# Design review: an antibody Fv against the toxin RelE

The starting design is an antibody Fv modelled against the addiction module toxin RelE from the Parcubacteria group. Everything said here about structures and binding comes from computational prediction, not measurement.

Target: MWEVVVLPHFKKVLKPLAKKHRDLLLTVLFELKNFDKNRAIKITEDVYKIRISPSSLPKGKSGGYRLYVLVMEIRKRLAPITIYYKSEKENLTLPELKDHLAIIMLELKDHKV

Starting design: VH: EVQLQESGAELVRPGTSVKMSCKAAGYTFTDYTMGWVKQRPGHGLEWIGDIYPGNGETNYNEKFKGKATLTADTSSSTAYMQLSSLTSEDSALYYCARARNDNHDFFEYWGQGTLVTVSA VL: DIVMTQSPASLSASVGETVTITCRASENIYYELTWYQQKQGKSPQLLVYNADNLDEGVPSRFSGSGSGTQFSLKINSLQPEDFGSYYCQHTKDDVSTFGTGTKLEIK

Here is the predicted structure of the unmutated complex.
């Protein structure tokens, strides 16, 4: 069972998107609770991507949100890194991901275990 | 148990159309992308396109736009592919294949293939 | 479009040898690389996904590796049932392309 750690950076990224789709936060938390590394798209050794479709949005390849998750296997912890709306952004580049991840890693050092 | 049963072999004339089927069983048909793949001797595997039966969304390989049309009938759990304006280059084995899950588009389950032979 | 090129196009090897098949992507596909095995007269079967994850039931003598644009499938201690064709596939950005294929013949 995964422990989900929602850090300040992710909350900041999520806030404007949750205004667009009010069920987004609950959908993200549900998907992370049921996270399976083998069902997710591998981006790096520790970072995975999943598709997030709030009930108000159509499923499929072209719609919804993309969530990037840091997987801490030893401690069985997940930290969402960033999220974006697919129709507004085609891709997250590796430099962009690294910037988000760097902030998340700093916040994790300050997080009480 | 996931099963994909494709329709039988087709012997057809150039310039006609053919429609083949892929009946799915053992899973929720509307929850998984169904892909179609062409195989000719010496040409390996070619991705034609896919369909998400839950909303009918299709994606096509540019090479097959105008050639292939993908549809799905949710009441019968059956995906269809129609090939138009057939030529000898359309003679091939055609697979339907189901994506592994709702994040991954690679194929976990494959039908047995429908052989299409286009002959004058 | 992302072009997937496999090497070699064909190879022959003896039972017990170790072989490596490569797949090159024309663009960075991260780890979104899948390997399939197709035995003569059969449908393709999933071997490896996410570049290095073995599908359930695949023998441990198979291993996938690589990321970005360069990927490999290694078969240790080749067995008679391993002959056939091998294909890589990318699934980046909601589209897909199969590699050119590698035919593995057992001597």
């Amino acid at each position: 069972m995964w422990e989900v750690v929602v850090l300040p950076h992710f909350k900041k990224v999520l806030k404007p998107l949750a205004k667009k789709h009010r069920d987004l936060l609950l959908t993200v938390l549900f998907e992370l609770k049921n996270f399976d590394k083998n069902r997710a798209i591998k981006i790096t050794e520790d970072v995975y991507k999943i598709r997030i479709s709030p009930s108000s949005l159509p499923k499929g390849k072209s719609g919804g949100y993309r969530l990037y998750v840091l997987v801490m296997e030893i401690r069985k912890r997940l930290a969402p890194i960033t999220i974006y709306y697919k129709s507004e952004k085609e891709n997250l580049t590796l430099p962009e991901l690294k910037d988000h991840l760097a902030i998340i890693m700093l916040e994790l050092k300050d997080h009480k275990v | 148990e996931v099963q994909l049963q494709e329709s039988g072999a087709e012997l057809v004339r150039p310039g006609t159309s053919v429609k083949m089927s892929c009946k799915a069983a053992g899973y929720t048909f509307t929850d998984y992308t169904m892909g179609w793949v062409k195989q000719r001797p010496g040409h390996g595997l070619e991705w034609i396109g896919d369909i998400y039966p839950g909303n009918g969304e299709t994606n096509y390989n540019e090479k097959f736009k105008g050639k292939a049309t993908l549809t799905a009938d949710t009441s019968s759990s059956t995906a269809y592919m129609q090939l138009s304006s057939l030529t000898s280059e359309d003679s091939a084995l055609y697979y339907c294949a189901r994506a592994r899950n709702d994040n991954h588009d690679f194929f976990e389950y494959w039908g047995q293939g429908t052989l299409v032979t286009v002959s004058a | 479009d992302i072009v997937m090129t496999q090497s070699p196009a064909s190879l022959s090897a003896s039972v017990g040898e170790t072989v490596t098949i490569t797949c090159r992507a024309s663009e960075n596909i991260y780890y979104e690389l899948t390997w399939y095995q197709q035995k003569q007269g059969k449908s393709p079967q999933l071997l490896v996904y996410n570049a290095d994850n073995l599908d359930e039931g695949v023998p441990s003598r198979f291993s996938g590796s690589g990321s970005g644009t360069q990927f490999s499938l290694k078969i240790n201690s080749l067995q008679p049932e391993d002959f056939g064709s091998y294909y890589c596939q990318h699934t980046k950005d909601d589209v897909s392309t199969f590699g050119t294929g590698t035919k593995l013949e057992i001597k």

Binder residues carry HC (heavy chain) or LC (light chain), and unprefixed residues belong to the target. Numbering is sequential along each chain.

CDR-H3 lies against Arg39 to Ile41 and the strand residues Ile50 and Arg51, while CDR-H2 meets the loop from Lys59 to Ser62. The light chain follows Asn38 to Glu45 and reaches Lys86, Asn91 and Leu94. The site is rich in basic residues, several of them paired with binder aspartates.

## Round 1: HC Y52N

HC Tyr52, in CDR-H2, rests against Lys59 and Gly60. It would seem that Y52N leaves predicted affinity far lower, so the parent stays. The variant cannot be placed reliably, perhaps because asparagine lacks the broad ring that covers this loop.

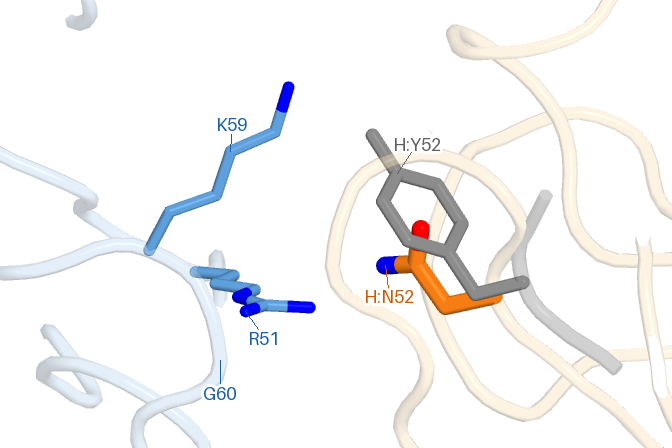
HC Y52N near Arg51, Lys59 and Gly60, with the old side chain gray, the new one orange and target residues blue. Dashes in these pictures mark polar contacts in a single prediction; the description keeps to bonds found in a majority of the models.

## Round 2: LC Y31W

LC Tyr31, in CDR-L1, lies along Lys42, Ile43 and Thr44 and hydrogen-bonds to Glu45. Given Y31W, the variant is expected to fall far short of the parent and is dropped. No dependable complex emerges. Tryptophan lacks the hydroxyl and may be too bulky here.

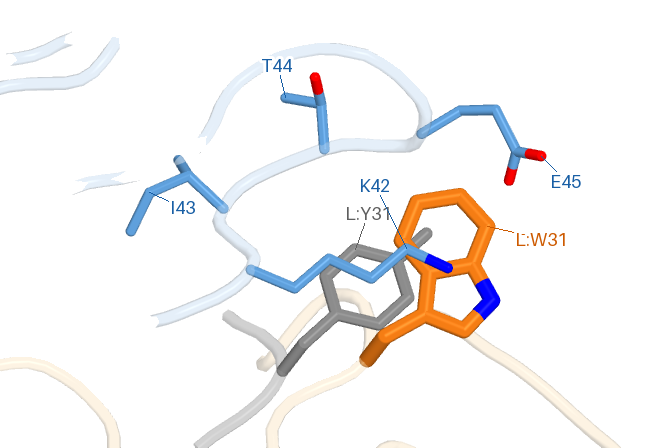
LC Y31W beside target residues Lys42 to Glu45.

## Round 3: HC D102S

HC Asp102, in CDR-H3, forms a salt bridge with Arg39, and its backbone hydrogen-bonds to Arg51. The computed verdict on D102S is strongly detrimental, and the parent stands. The pose becomes uncertain, plausibly in part because neutral serine cannot balance Arg39.

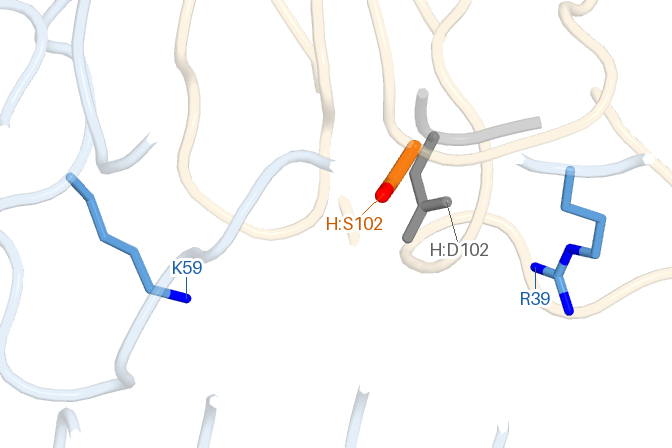
HC D102S with the target's Arg39 and Lys59.

## Round 4: HC N103Q

HC Asn103, in CDR-H3, touches Ile50 and hydrogen-bonds to the backbones of Arg39 and Arg51. Relative to the parent, predicted binding improves with N103Q, which is carried forward. Glutamine gives up the Arg39 bond, keeps the Arg51 bond and nestles against all three residues. Its extra methylene probably allows a closer fit.

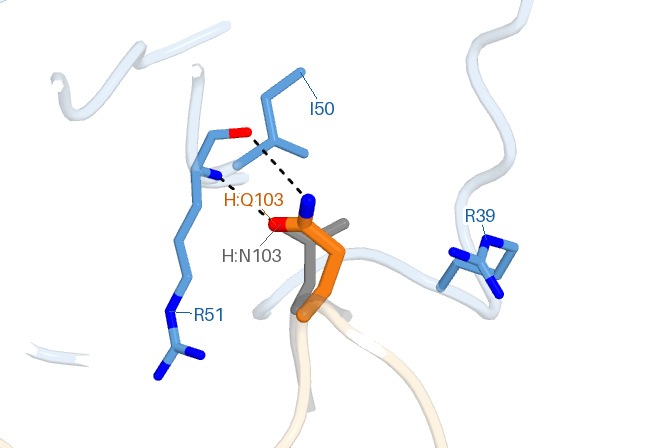
HC N103Q among the target's Arg39, Ile50 and Arg51.

## Round 5: HC N101D and HC Q103Y

In CDR-H3, HC Asn101 touches Arg39, while HC Gln103 meets Arg39, Ile50 and Arg51. Against the target, the double mutant is predicted to perform far worse than the parent and is discarded. Its placement is unresolved. Tyrosine may crowd the space glutamine fills, but neither mutation is tested alone.

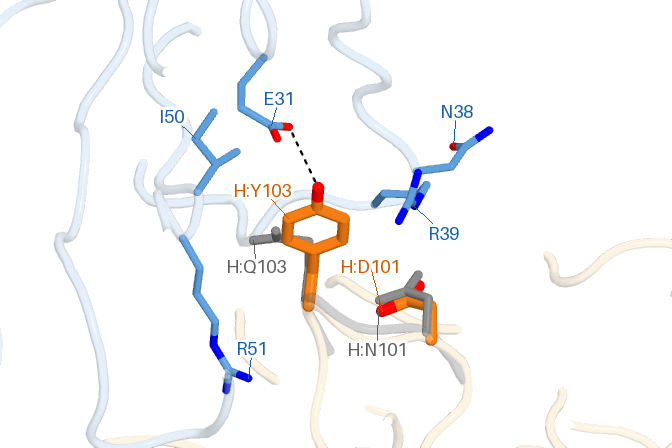
HC Q103Y and HC N101D near the target's Arg39, Ile50 and Arg51.

## Round 6: HC N101H and LC V95H

HC Asn101 leans on Arg39, and LC Val95, in CDR-L3, grazes Lys61. Basically, the pair pushes modelled binding downward and is not kept. HC His101 still meets Arg39, while LC His95 has no lasting contact. HC His104 trades Ala40 and Ile41 for a bond to the Arg39 backbone, a possibly costly shift that either mutation could cause.

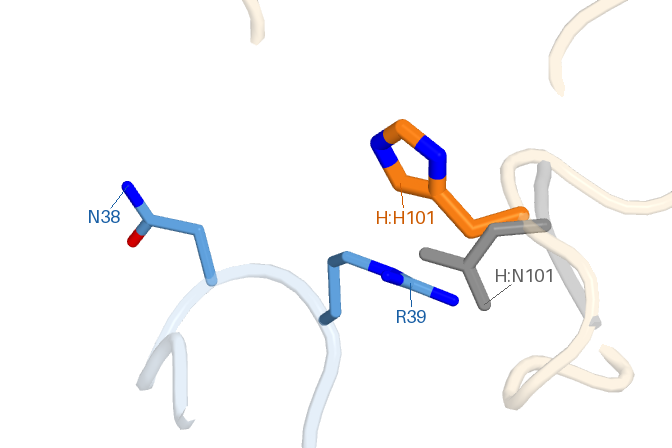
HC N101H beside the target's Asn38 and Arg39.

## Round 7: LC K92Y

LC Lys92, in CDR-L3, has no regular partner on the target. It would seem that K92Y leaves predicted affinity about where it was, so the parent stays. Tyrosine touches Asn91 and bonds to it through its own backbone, and LC Tyr30 gains a bond to the Leu94 backbone. LC Asp93 loses its Asn91 bond, however, so the changes may cancel.

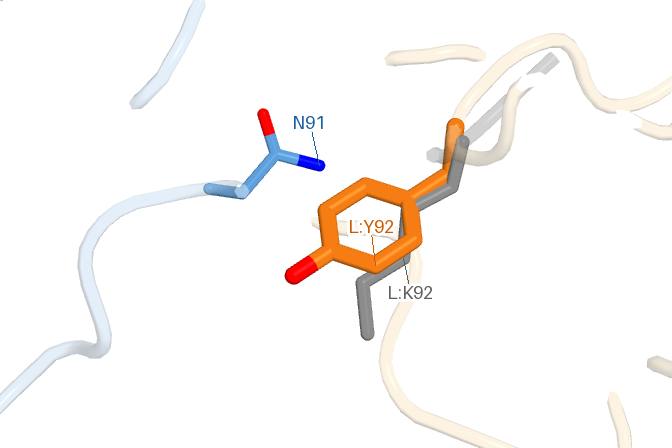
LC K92Y with the target's Asn91.

## Round 8: LC Y49N and LC V95Q

The framework residue LC Tyr49 sits against Asn38, and LC Val95 brushes Lys61. Given both mutations, the variant is expected to fall short of the parent and is set aside. Neither new residue holds a contact, and LC Asp94 loses its salt bridge with Lys86. Any of these losses could contribute.

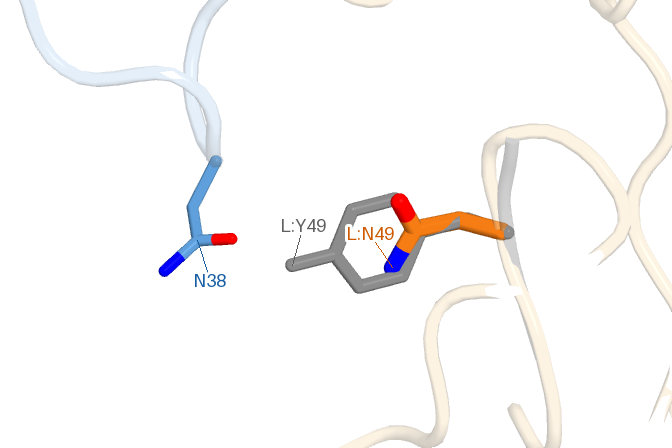
LC Y49N with the target's Asn38.

## Round 9: HC D102K and LC D93S

HC Asp102 pairs with Arg39 and bonds to Arg51, while LC Asp93, in CDR-L3, hydrogen-bonds to Asn91. The computed verdict is detrimental, and neither mutation is kept. HC Lys102 only skims Arg51, as LC Ser93 does Glu90. A positive charge probably suits these arginines poorly, though its effect is not isolated.

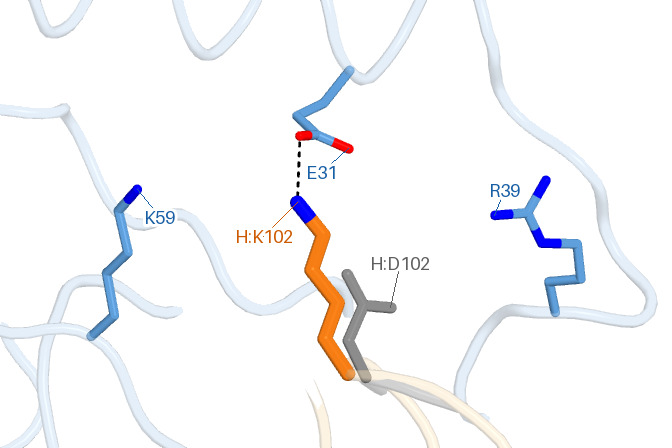
HC D102K near the target's Glu31, Arg39 and Lys59.

## Round 10: LC Y49M

This mutation replaces the LC Tyr49 ring beside Asn38 with a flexible side chain. Relative to the parent, predicted binding deteriorates, so tyrosine stays. Methionine finds no stable contact, and HC His104 leaves Ile41. The ring may both cover Asn38 and support CDR-H3.

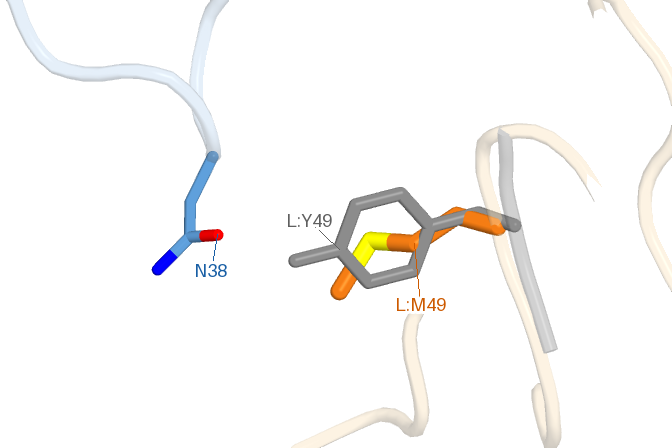
LC Y49M with the target's Asn38.

## Round 11: HC D102Y

HC Asp102, the salt-bridge partner of Arg39, becomes aromatic. Against the target, D102Y is predicted to perform worse than the parent and is dropped. Tyrosine keeps the backbone bond to Arg51, lies against Arg51 and Lys59 and hydrogen-bonds to Ser53, while HC His104 loses Ile41. The added contacts apparently cannot replace the negative charge, which serine and lysine also lack.

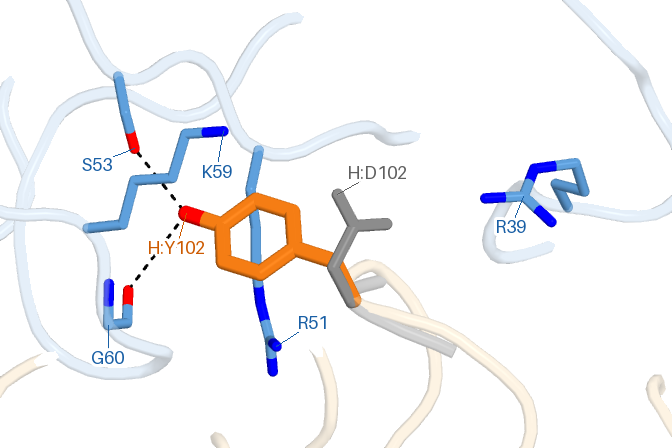
HC D102Y among the target's Arg39, Arg51, Ser53 and Lys59.

## Round 12: LC Y49R

LC Tyr49, resting on Asn38, gives way to a basic residue. In short, Y49R pushes modelled binding sharply downward and is rejected. Arginine both touches and hydrogen-bonds to Asn38, so the contacts do not explain the drop. Positive charge near a basic surface is one possible cause.

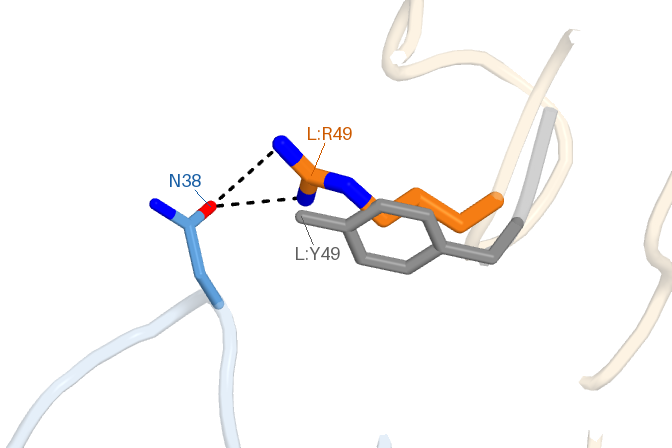
LC Y49R with the target's Asn38.

## Round 13: LC N50Y

LC Asn50, in CDR-L2, hydrogen-bonds to the backbones of Ala40 and Lys42 and lies against Lys42. It would seem that N50Y leaves predicted affinity far lower, and the parent stands. No trustworthy pose results. A large ring probably cannot fit where the small amide meets the target's main chain.

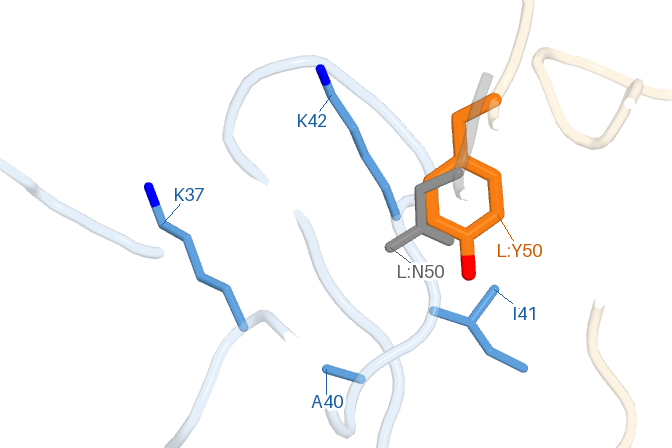
LC N50Y near the target's Lys37, Ala40, Ile41 and Lys42.

## Round 14: LC Y49G

Here LC Tyr49 loses the whole side chain that meets Asn38. Given Y49G, the variant is expected to fall short of the parent and is not kept. Glycine makes no lasting contact, and LC Tyr31 loses its Glu45 bond. As with the other replacements, this suggests that the ring helps seat the light chain.

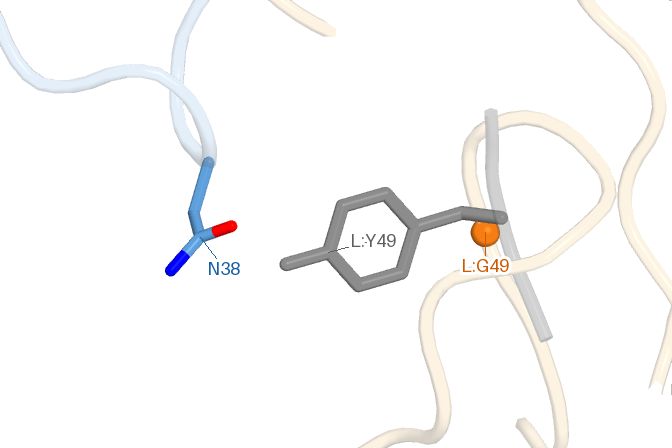
LC Y49G with the target's Asn38.

## Round 15: LC Y30N

LC Tyr30, in CDR-L1, touches Ile43 and the helix residue Leu94. The computed verdict on Y30N is beneficial, and it joins HC N103Q in the parent. Asparagine retains only the Ile43 contact, so the contacts alone do not explain the gain.

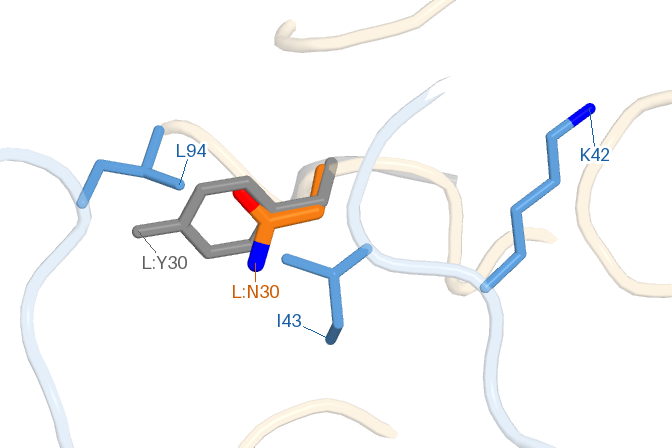
LC Y30N near the target's Lys42, Ile43 and Leu94.

## Round 16: HC H104F and LC D93E

HC His104, in CDR-H3, covers Arg39 to Ile41 and hydrogen-bonds to the Ala40 backbone, while LC Asp93 bonds to Asn91. Relative to the parent, predicted binding improves, and both mutations are carried forward.

HC Phe104 forgoes the hydrogen bond but extends its cover to Asn38, whereas LC Glu93 has no consistent partner. The HC Asp102 backbone bond to Arg51, absent in this round's parent, returns. HC Glu57 loses its Lys61 contacts and its bond to the Ser62 backbone. Broader nonpolar packing by phenylalanine is a plausible reason, but the credit cannot be divided between the mutations.

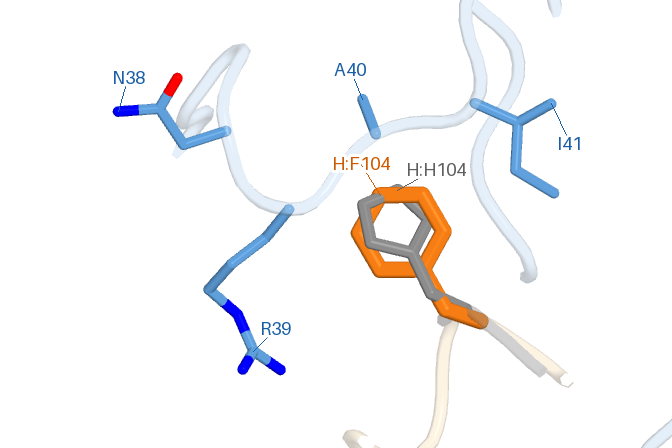
HC H104F along target residues Asn38 to Ile41.

## Round 17: HC N55G

HC Asn55, in CDR-H2, now only grazes Lys59. Against the target, N55G is predicted to perform about on par with the parent and is not adopted. Glycine has no lasting contact, while HC Glu57 regains its bond to the Ser62 backbone. The asparagine probably contributes little at this stage.

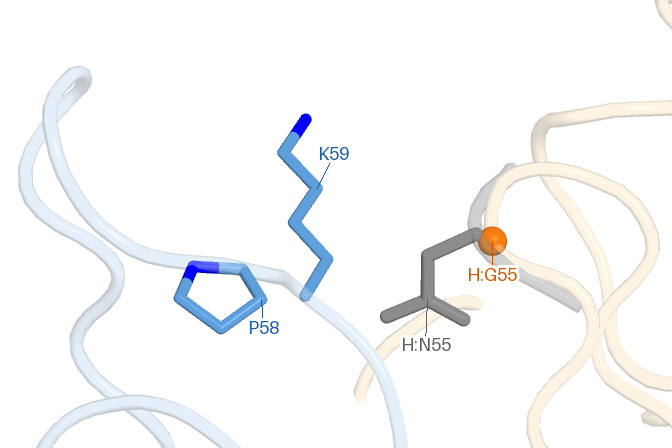
HC N55G beside the target's Pro58 and Lys59.

## Round 18: HC E57L

HC Glu57, in CDR-H2, hydrogen-bonds to Ser62. Basically, E57L moves modelled binding almost nowhere, so the parent stays. Leucine merely brushes Ser62, which suggests that the hydrogen bond is worth little, perhaps because water competes for it.

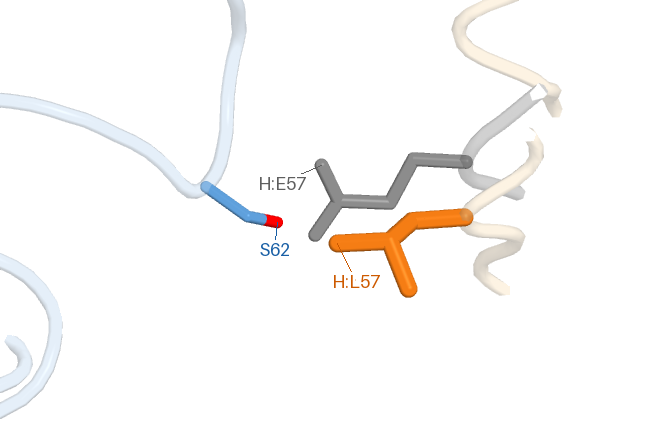
HC E57L with the target's Ser62.

## The final design

The best design carries HC N103Q, HC H104F, LC Y30N and LC D93E. It is predicted to bind far better than the start, with a confidently modelled interface.

Final design: VH: EVQLQESGAELVRPGTSVKMSCKAAGYTFTDYTMGWVKQRPGHGLEWIGDIYPGNGETNYNEKFKGKATLTADTSSSTAYMQLSSLTSEDSALYYCARARNDQFDFFEYWGQGTLVTVSA VL: DIVMTQSPASLSASVGETVTITCRASENINYELTWYQQKQGKSPQLLVYNADNLDEGVPSRFSGSGSGTQFSLKINSLQPEDFGSYYCQHTKEDVSTFGTGTKLEIK

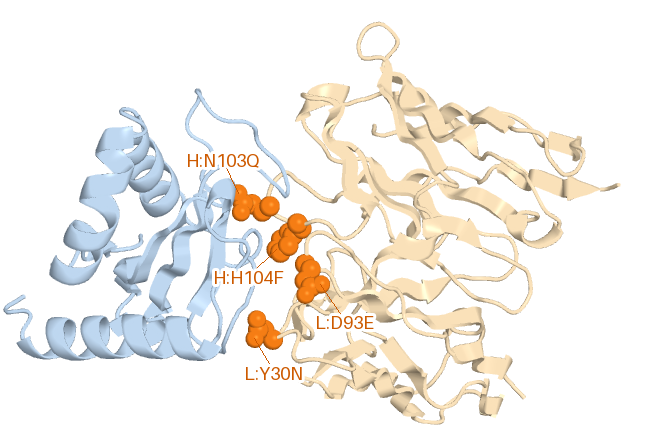
The whole final complex, with the target pale blue, the binder pale orange and side chains that differ from the start as orange spheres.

## What this target wants

The predictions favor a CDR-H3 that fits closely around Arg39 and Arg51, with an acidic HC Asp102 and the longer amide of HC Gln103. They also favor HC Phe104 over Asn38 to Ile41, though it is tested only alongside LC Glu93.

Around that core, they favor HC Tyr52 on the Lys59 loop, LC Tyr31 along Lys42 to Glu45 and LC Tyr49 at Asn38. Small amides are preferred at LC Asn50, against the target's backbone, and at LC Asn30, beside Ile43. HC positions 55 and 57 and LC position 92 each tolerate the one substitution tried.

The models argue against removing the acid at HC 102, placing positive charge at LC 49 or otherwise replacing its ring, shrinking HC 52, and enlarging LC 31 or LC 50. Extra contacts alone are a poor guide to predicted binding on this basic surface, where suitable charge and size appear to matter more.